The surface we set out to cover was a patch of helices and adjoining loops, where small hydrophobic side chains lay among charged, mostly acidic ones. It belonged to an Rrf2 family transcriptional regulator from a Chloroflexota bacterium.

This was the target: MMKLSSTSDYGIRALVDLAQHDDGAPIPSAEIAERQGIPGSLAGQVLGRLRAAGFISSARGAQGGHQLALPPEDIRLDRVVEALEGPLTLADCLERGAQNGRASERCTGAAAQVRLWDDVRAAILTTLADRSIADLAAESALLGSPTGGRYQI

And this was the starting nanobody: QVQLVESGGGLVQAGDSLRLSCAASGRTSRTAIMAWFRQAPGKEREFVAAILWSSGRAYYADSVRGRFTISKDNAKNTVNLRMNSLKSEDTAIYYCAAAGLKGITRLDDPDNWQYWGQGTQVTVSS

This is the structural model for those sequences.
Amino acid sequence: MMKLSSTSDYGIRALVDLAQHDDGAPIPSAEIAERQGIPGSLAGQVLGRLRAAGFISSARGAQGGHQLALPPEDIRLDRVVEALEGPLTLADCLERGAQNGRASERCTGAAAQVRLWDDVRAAILTTLADRSIADLAAESALLGSPTGGRYQI
Amino acid sequence: QVQLVESGGGLVQAGDSLRLSCAASGRTSRTAIMAWFRQAPGKEREFVAAILWSSGRAYYADSVRGRFTISKDNAKNTVNLRMNSLKSEDTAIYYCAAAGLKGITRLDDPDNWQYWGQGTQVTVSS
């Protein structure tokens, strides 16, 4: 079963936090982790992966921390998920690297199922690409509101 | 400097429709999200609707959902509020507001909004 990993969940939370709290100065890891409920032991790993993927930049020192490296409206969720989870693959047979005989058997008779899973993968990525970090930041601010507002496309 | 100017207010009867427009001059990245608020006499300013400029995704207060539609026009740098099925309870001064994404934690909190228009009166007679 497909499941959003804790790394992806925390990575998205961190990016939204940066979008909402970016006052022009880098934000320390501890502040992001505290506000977003990210375990401190994981915060460094998550932020390091976001930096490696190019979504944030980091500065060292007493005034150091993290900032978004892109405008939040340019940080698409499909790209974030792929950077944190790797390429989305829903069927083992789609991963080429099989051995003799067993590779043929694993893929034989699964052509329709492979197409089905590829369609599901594409739908997931299309849904994610429809949203940016800017969208989540705005929606999160609305959902935290006492009026209980709802969004509409 | 960002300046917001509302127009389209007026006196209408219950059940009528009305369209408000907000012209935003001097728009920058600091107007990433725009909103309408309203203030009835003797009441606090309340959130009506917001739109994220980049995606066009809209957000509504429950009291207006299904009746009001917020939209944007990139060419004119305007944000519009089409108000259908108006009720006497919709009588208020309607304000256009704008903000960047930083510092915005509650859309319904007026303190989260950096720029405001002067307001346009909407009066719905029963």

Every structure was a model, and computation, not measurement, decided whether a mutation strengthened binding, weakened it or left it alone. A script picked the mutations, applying them to the best design so far. Residues were numbered sequentially along each chain, not by an antibody scheme.

We began with L52F, in the nanobody's CDR2. The starting design had no reliable placement on the target, so we could not say what Leu52, or any other residue, touched. Predicted binding was reduced. The variant, with its larger aromatic side chain, could not be placed either.

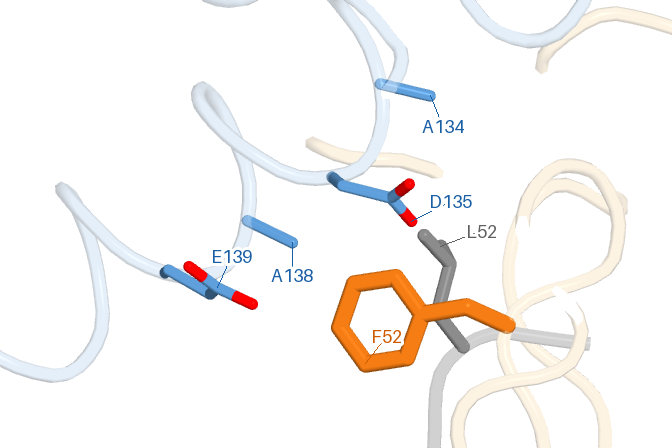
L52F near target Ala134, Asp135, Ala138 and Glu139, with the old side chain gray, the new one orange and target residues blue. Throughout, dashed lines are the polar contacts of just the one model drawn; some don't hold up in repeat predictions, and the text doesn't count them.

A58W exchanged a methyl group in the same loop for a bulky indole. This was computed to be unfavorable, and no trustworthy complex emerged to tell us why.

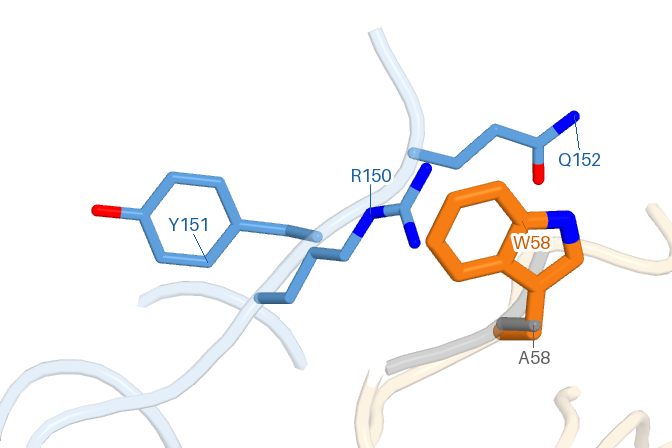
A58W with target Arg150, Tyr151 and Gln152.

Next, A58E put an acid at that position, while R106L removed a positive charge from CDR3. The pair was expected to hurt. The geometry stayed uncertain, and neither mutation could be blamed alone.

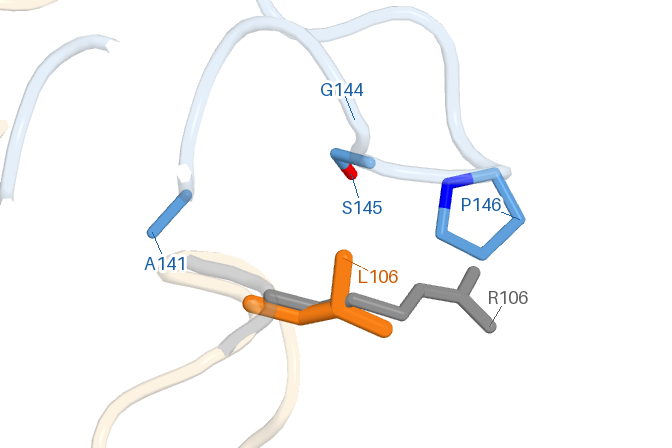
R106L beside target Ala141, Gly144, Ser145 and Pro146.

What about A58T, with its small, branched, polar side chain? This variant was expected to be a weaker binder, again without a settled pose. Perhaps the loop preferred alanine's size, since every replacement was larger.

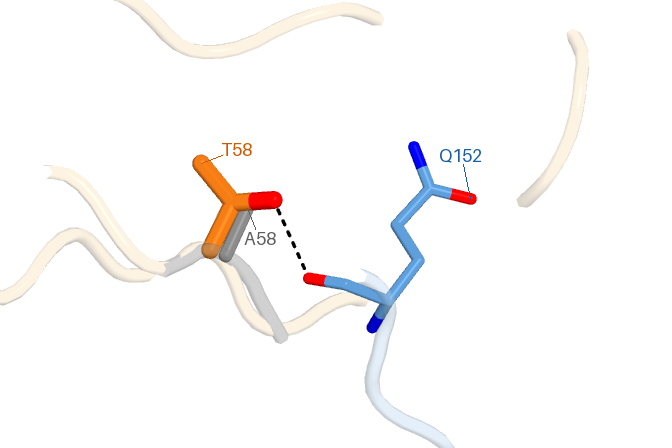
A58T with target Gln152.

S55Y kept a hydroxyl in CDR2 but carried it out on an aromatic ring. Predicted binding was reduced, with no dependable contacts to explain it.

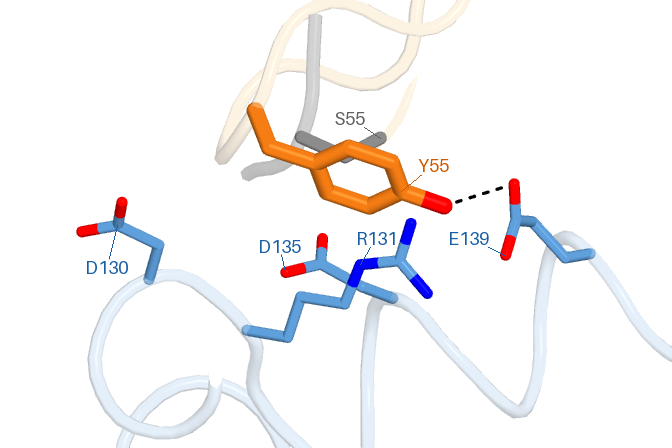
S55Y, with the old binder laid onto the new pose, near target Asp130, Arg131, Asp135 and Glu139.

In CDR3, G103Y gave a flexible glycine a large side chain. The mutation was computed to be unfavorable. It may have restricted the loop, though the complex remained too uncertain to tell.

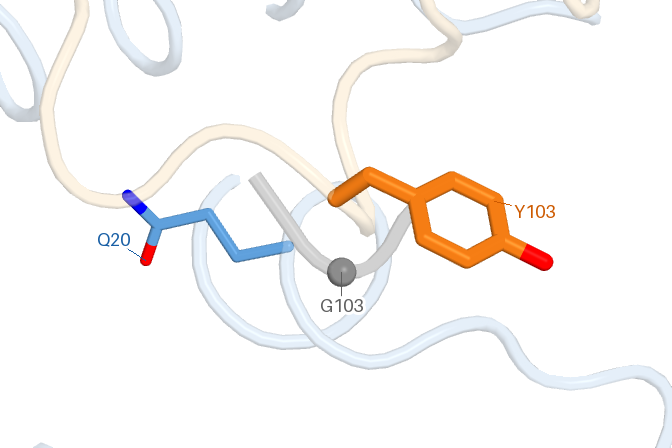
G103Y with target Gln20.

Then I33T made a CDR1 position more polar, and L52M put an unbranched chain in CDR2. Together they were expected to hurt. The nanobody still found no clear seat, and their effects could not be separated.

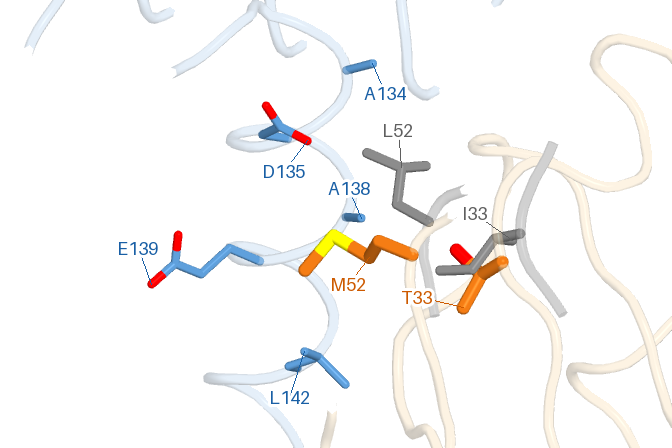
L52M and I33T with target Ala134, Asp135, Ala138, Glu139 and Leu142.

Another pair, Y59V and D108H, took a ring from CDR2 and an acid from CDR3. Predicted binding was essentially unchanged, and the placement stayed doubtful. We kept the starting design.

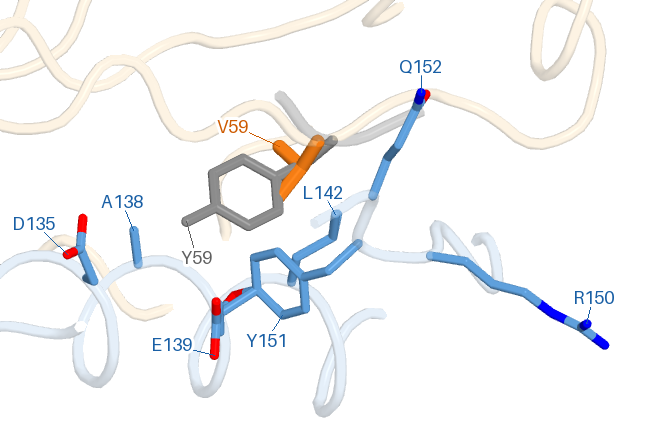
Y59V with target residues including Asp135, Ala138, Glu139 and Leu142.

R57K traded one positive side chain for another in CDR2. The variant was expected to be a weaker binder. It offered no reliable contacts, but suggested that charge alone could not stand in for arginine.

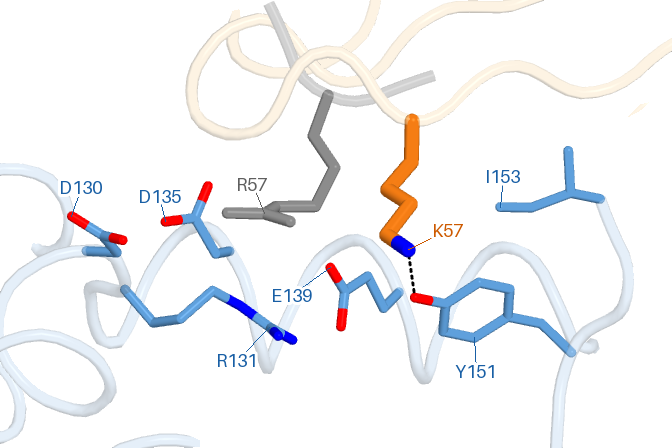
R57K with target residues including Asp130, Arg131 and Asp135.

N112Q lengthened an amide side chain in CDR3 by one carbon. Predicted binding was improved, and this became the best design so far. The nanobody could now be placed, yet its Gln112 made no consistent contact with the target. Any benefit was presumably indirect, perhaps through the shape of the loop.

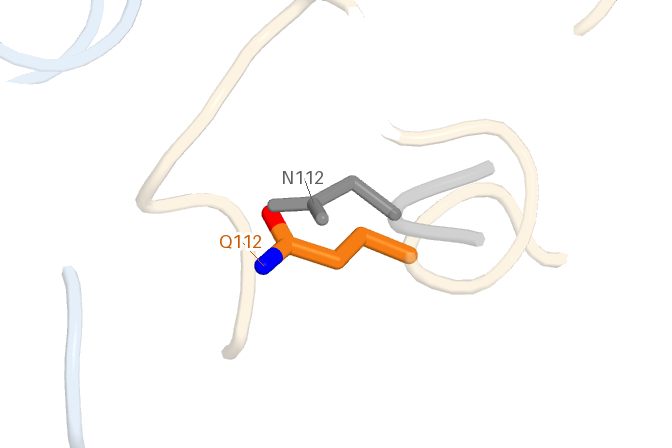
N112Q, with no target residue close enough to draw.

On that background came S29D and A32S, at CDR1 positions that had no lasting contact with the target. The pair was computed to be strongly favorable, and both were carried forward.

Neither new residue engaged the target steadily, but CDR3 contacts shifted. The binder's Leu101 moved from target Pro72 to Ala138, while its Lys102 settled against Pro72 and formed a salt bridge with target Asp22. CDR1 may have influenced how the neighboring loop sat, though we could not credit either mutation individually.

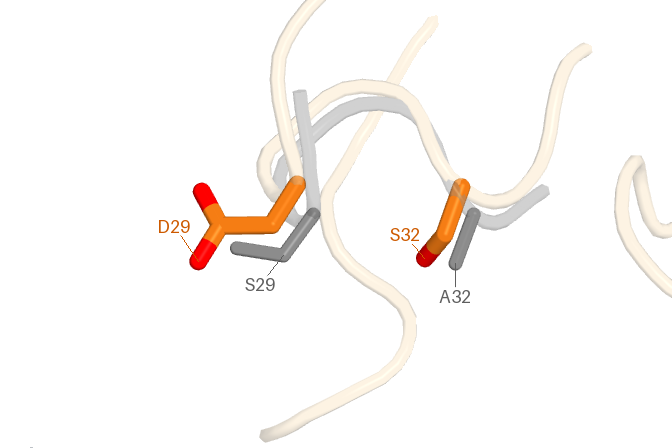
S29D and A32S, with no target residue within drawing range.

L52K brought us back to the binder's Leu52, which now rested against target Ala134 and Asp135. Predicted binding was sharply reduced, and the complex lost its defined pose. A lysine near an aspartate might have looked attractive, but this spot probably needed compact, nonpolar packing. That also fitted the earlier results with phenylalanine and, less cleanly, methionine.

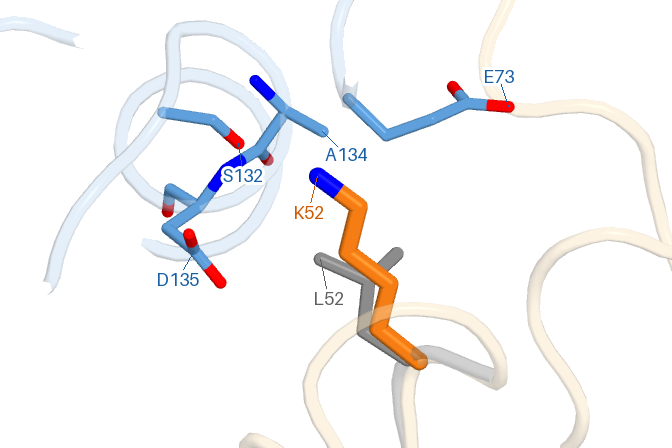
L52K, laid onto the earlier design's pose, with target Glu73, Ser132, Ala134 and Asp135.

K102G removed the binder side chain that lay against target Asp22 and Pro72, and with it the salt bridge to Asp22. The mutation was expected to help, and it joined the best design so far.

Gly102 made a hydrogen bond from its own backbone to that of target Ala19, and the binder's Arg106 gained a contact with target Pro146. Meanwhile, the backbones of binder Gly103 and Ile104 gave up hydrogen bonds to target Ala19 and Gln20, respectively. Glycine's flexibility plausibly let the loop fit more comfortably, outweighing a salt bridge that may have been worth little in water.

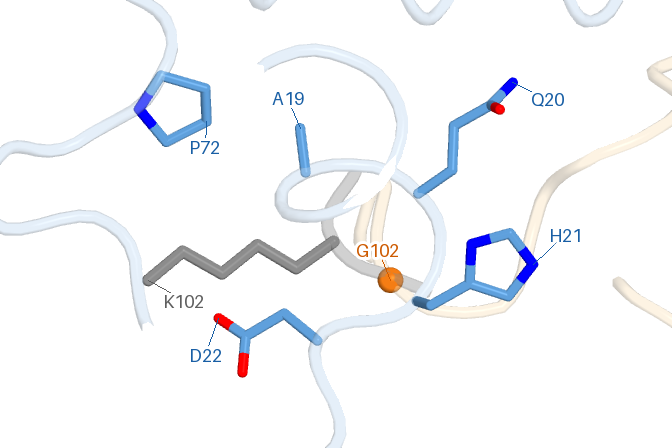
K102G with target Ala19, Gln20, His21, Asp22 and Pro72.

R57D reversed a charge in CDR2. The binder's Arg57 had formed salt bridges with target Asp130 and Asp135 and a hydrogen bond to the Asp130 backbone. It also leaned on Asp135 and on target Arg131, despite that residue's like charge. The variant was expected to be a much weaker binder, and could no longer be placed with confidence. The target's acids probably repelled the aspartate. Taken with the lysine result, this pointed to arginine's reach and hydrogen bonding as well as its charge.

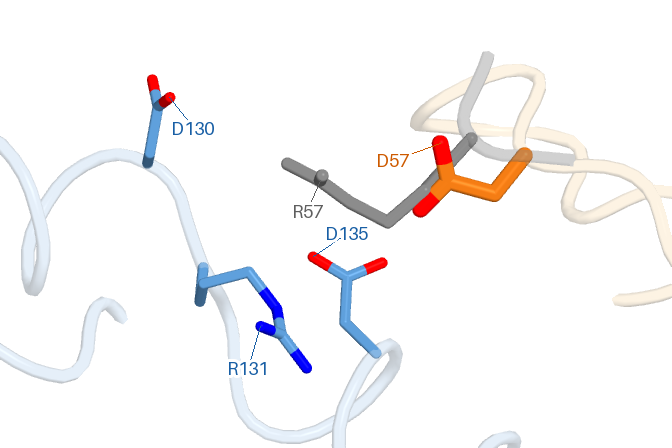
R57D with target Asp130, Arg131 and Asp135.

L52Y and Y59N came together. The binder's Leu52 had covered target Ala134 and Asp135, and its Tyr59 had lain across Ala138, Glu139 and Leu142. The combination was computed to be strongly unfavorable, leaving no credible pose. Crowding at one position, lost packing at the other, or both could have been responsible.

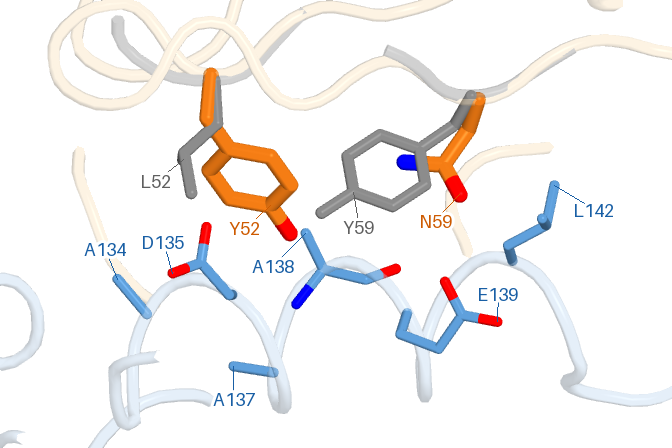
L52Y and Y59N, laid onto the earlier design's pose, with target residues including Ala134, Asp135, Ala138 and Leu142.

L101Y enlarged a CDR3 residue that by now touched target Ala134. Predicted binding was greatly reduced. Tyr101 kept that contact and also reached target Pro72, while the binder's Leu52 added target Ala138. These contacts did not explain the loss; touching more of the target was evidently no guarantee of a better fit.

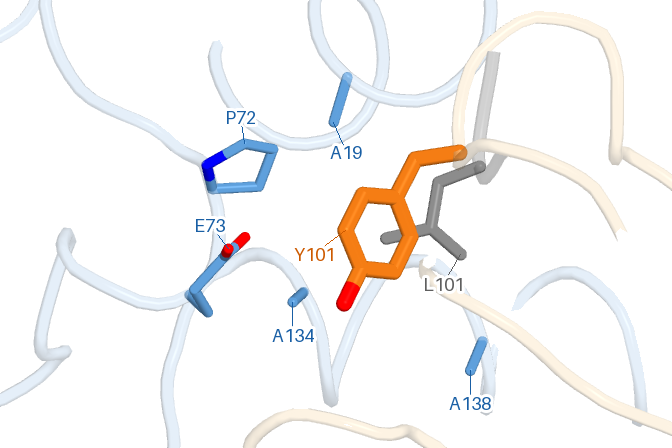
L101Y with target Ala19, Pro72, Glu73, Ala134 and Ala138.

The best design overall therefore carried S29D, A32S, K102G and N112Q. It was expected to be a much stronger binder than the start, although its modelled interface earned only moderate confidence.

This was its sequence: QVQLVESGGGLVQAGDSLRLSCAASGRTDRTSIMAWFRQAPGKEREFVAAILWSSGRAYYADSVRGRFTISKDNAKNTVNLRMNSLKSEDTAIYYCAAAGLGGITRLDDPDQWQYWGQGTQVTVSS

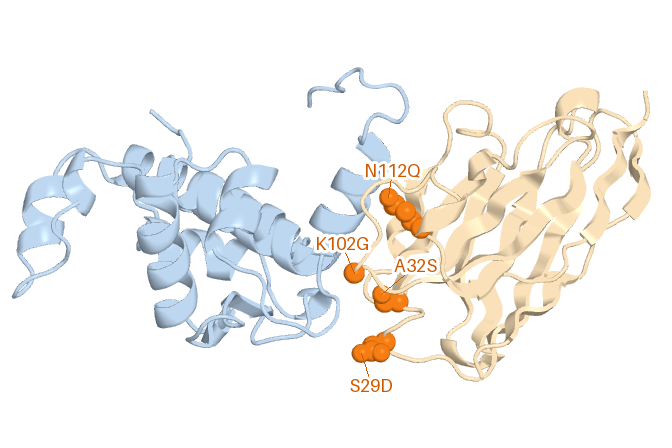
The whole final complex, with the target pale blue, the binder pale orange and side chains that differ from the start as orange spheres.

So what did this target want from a binder? In CDR2, the predictions favored arginine at 57 between target Asp130 and Asp135, and a compact hydrophobic leucine at 52 against Ala134 and Asp135. The binder's small Ser55 hydrogen-bonded to Asp135, and its Ser54 touched target Glu73. Its Tyr59 covered the helix from Ala138 to Leu142, though the need for that ring was never tested alone.

In CDR3, they favored leucine at 101 and glycines at 102 and 103, whose backbones bonded to those of target Ala19 and Gln20. The binder's Thr105 met target Gln20 and His21, its Arg106 met Pro146, and its Leu107 lay against Ala141 and Leu142, with a backbone hydrogen bond to Ala141. Away from the interface, Gln112 and the Asp29 and Ser32 pair were worth keeping.

The predictions argued against charge or aromatic bulk at binder position 52, lysine or an acid at 57, larger residues at 58, and tyrosine at 55, 101 or 103. On this surface, they favored modest hydrophobic side chains, a well-placed arginine and a loop free to bind through its backbone.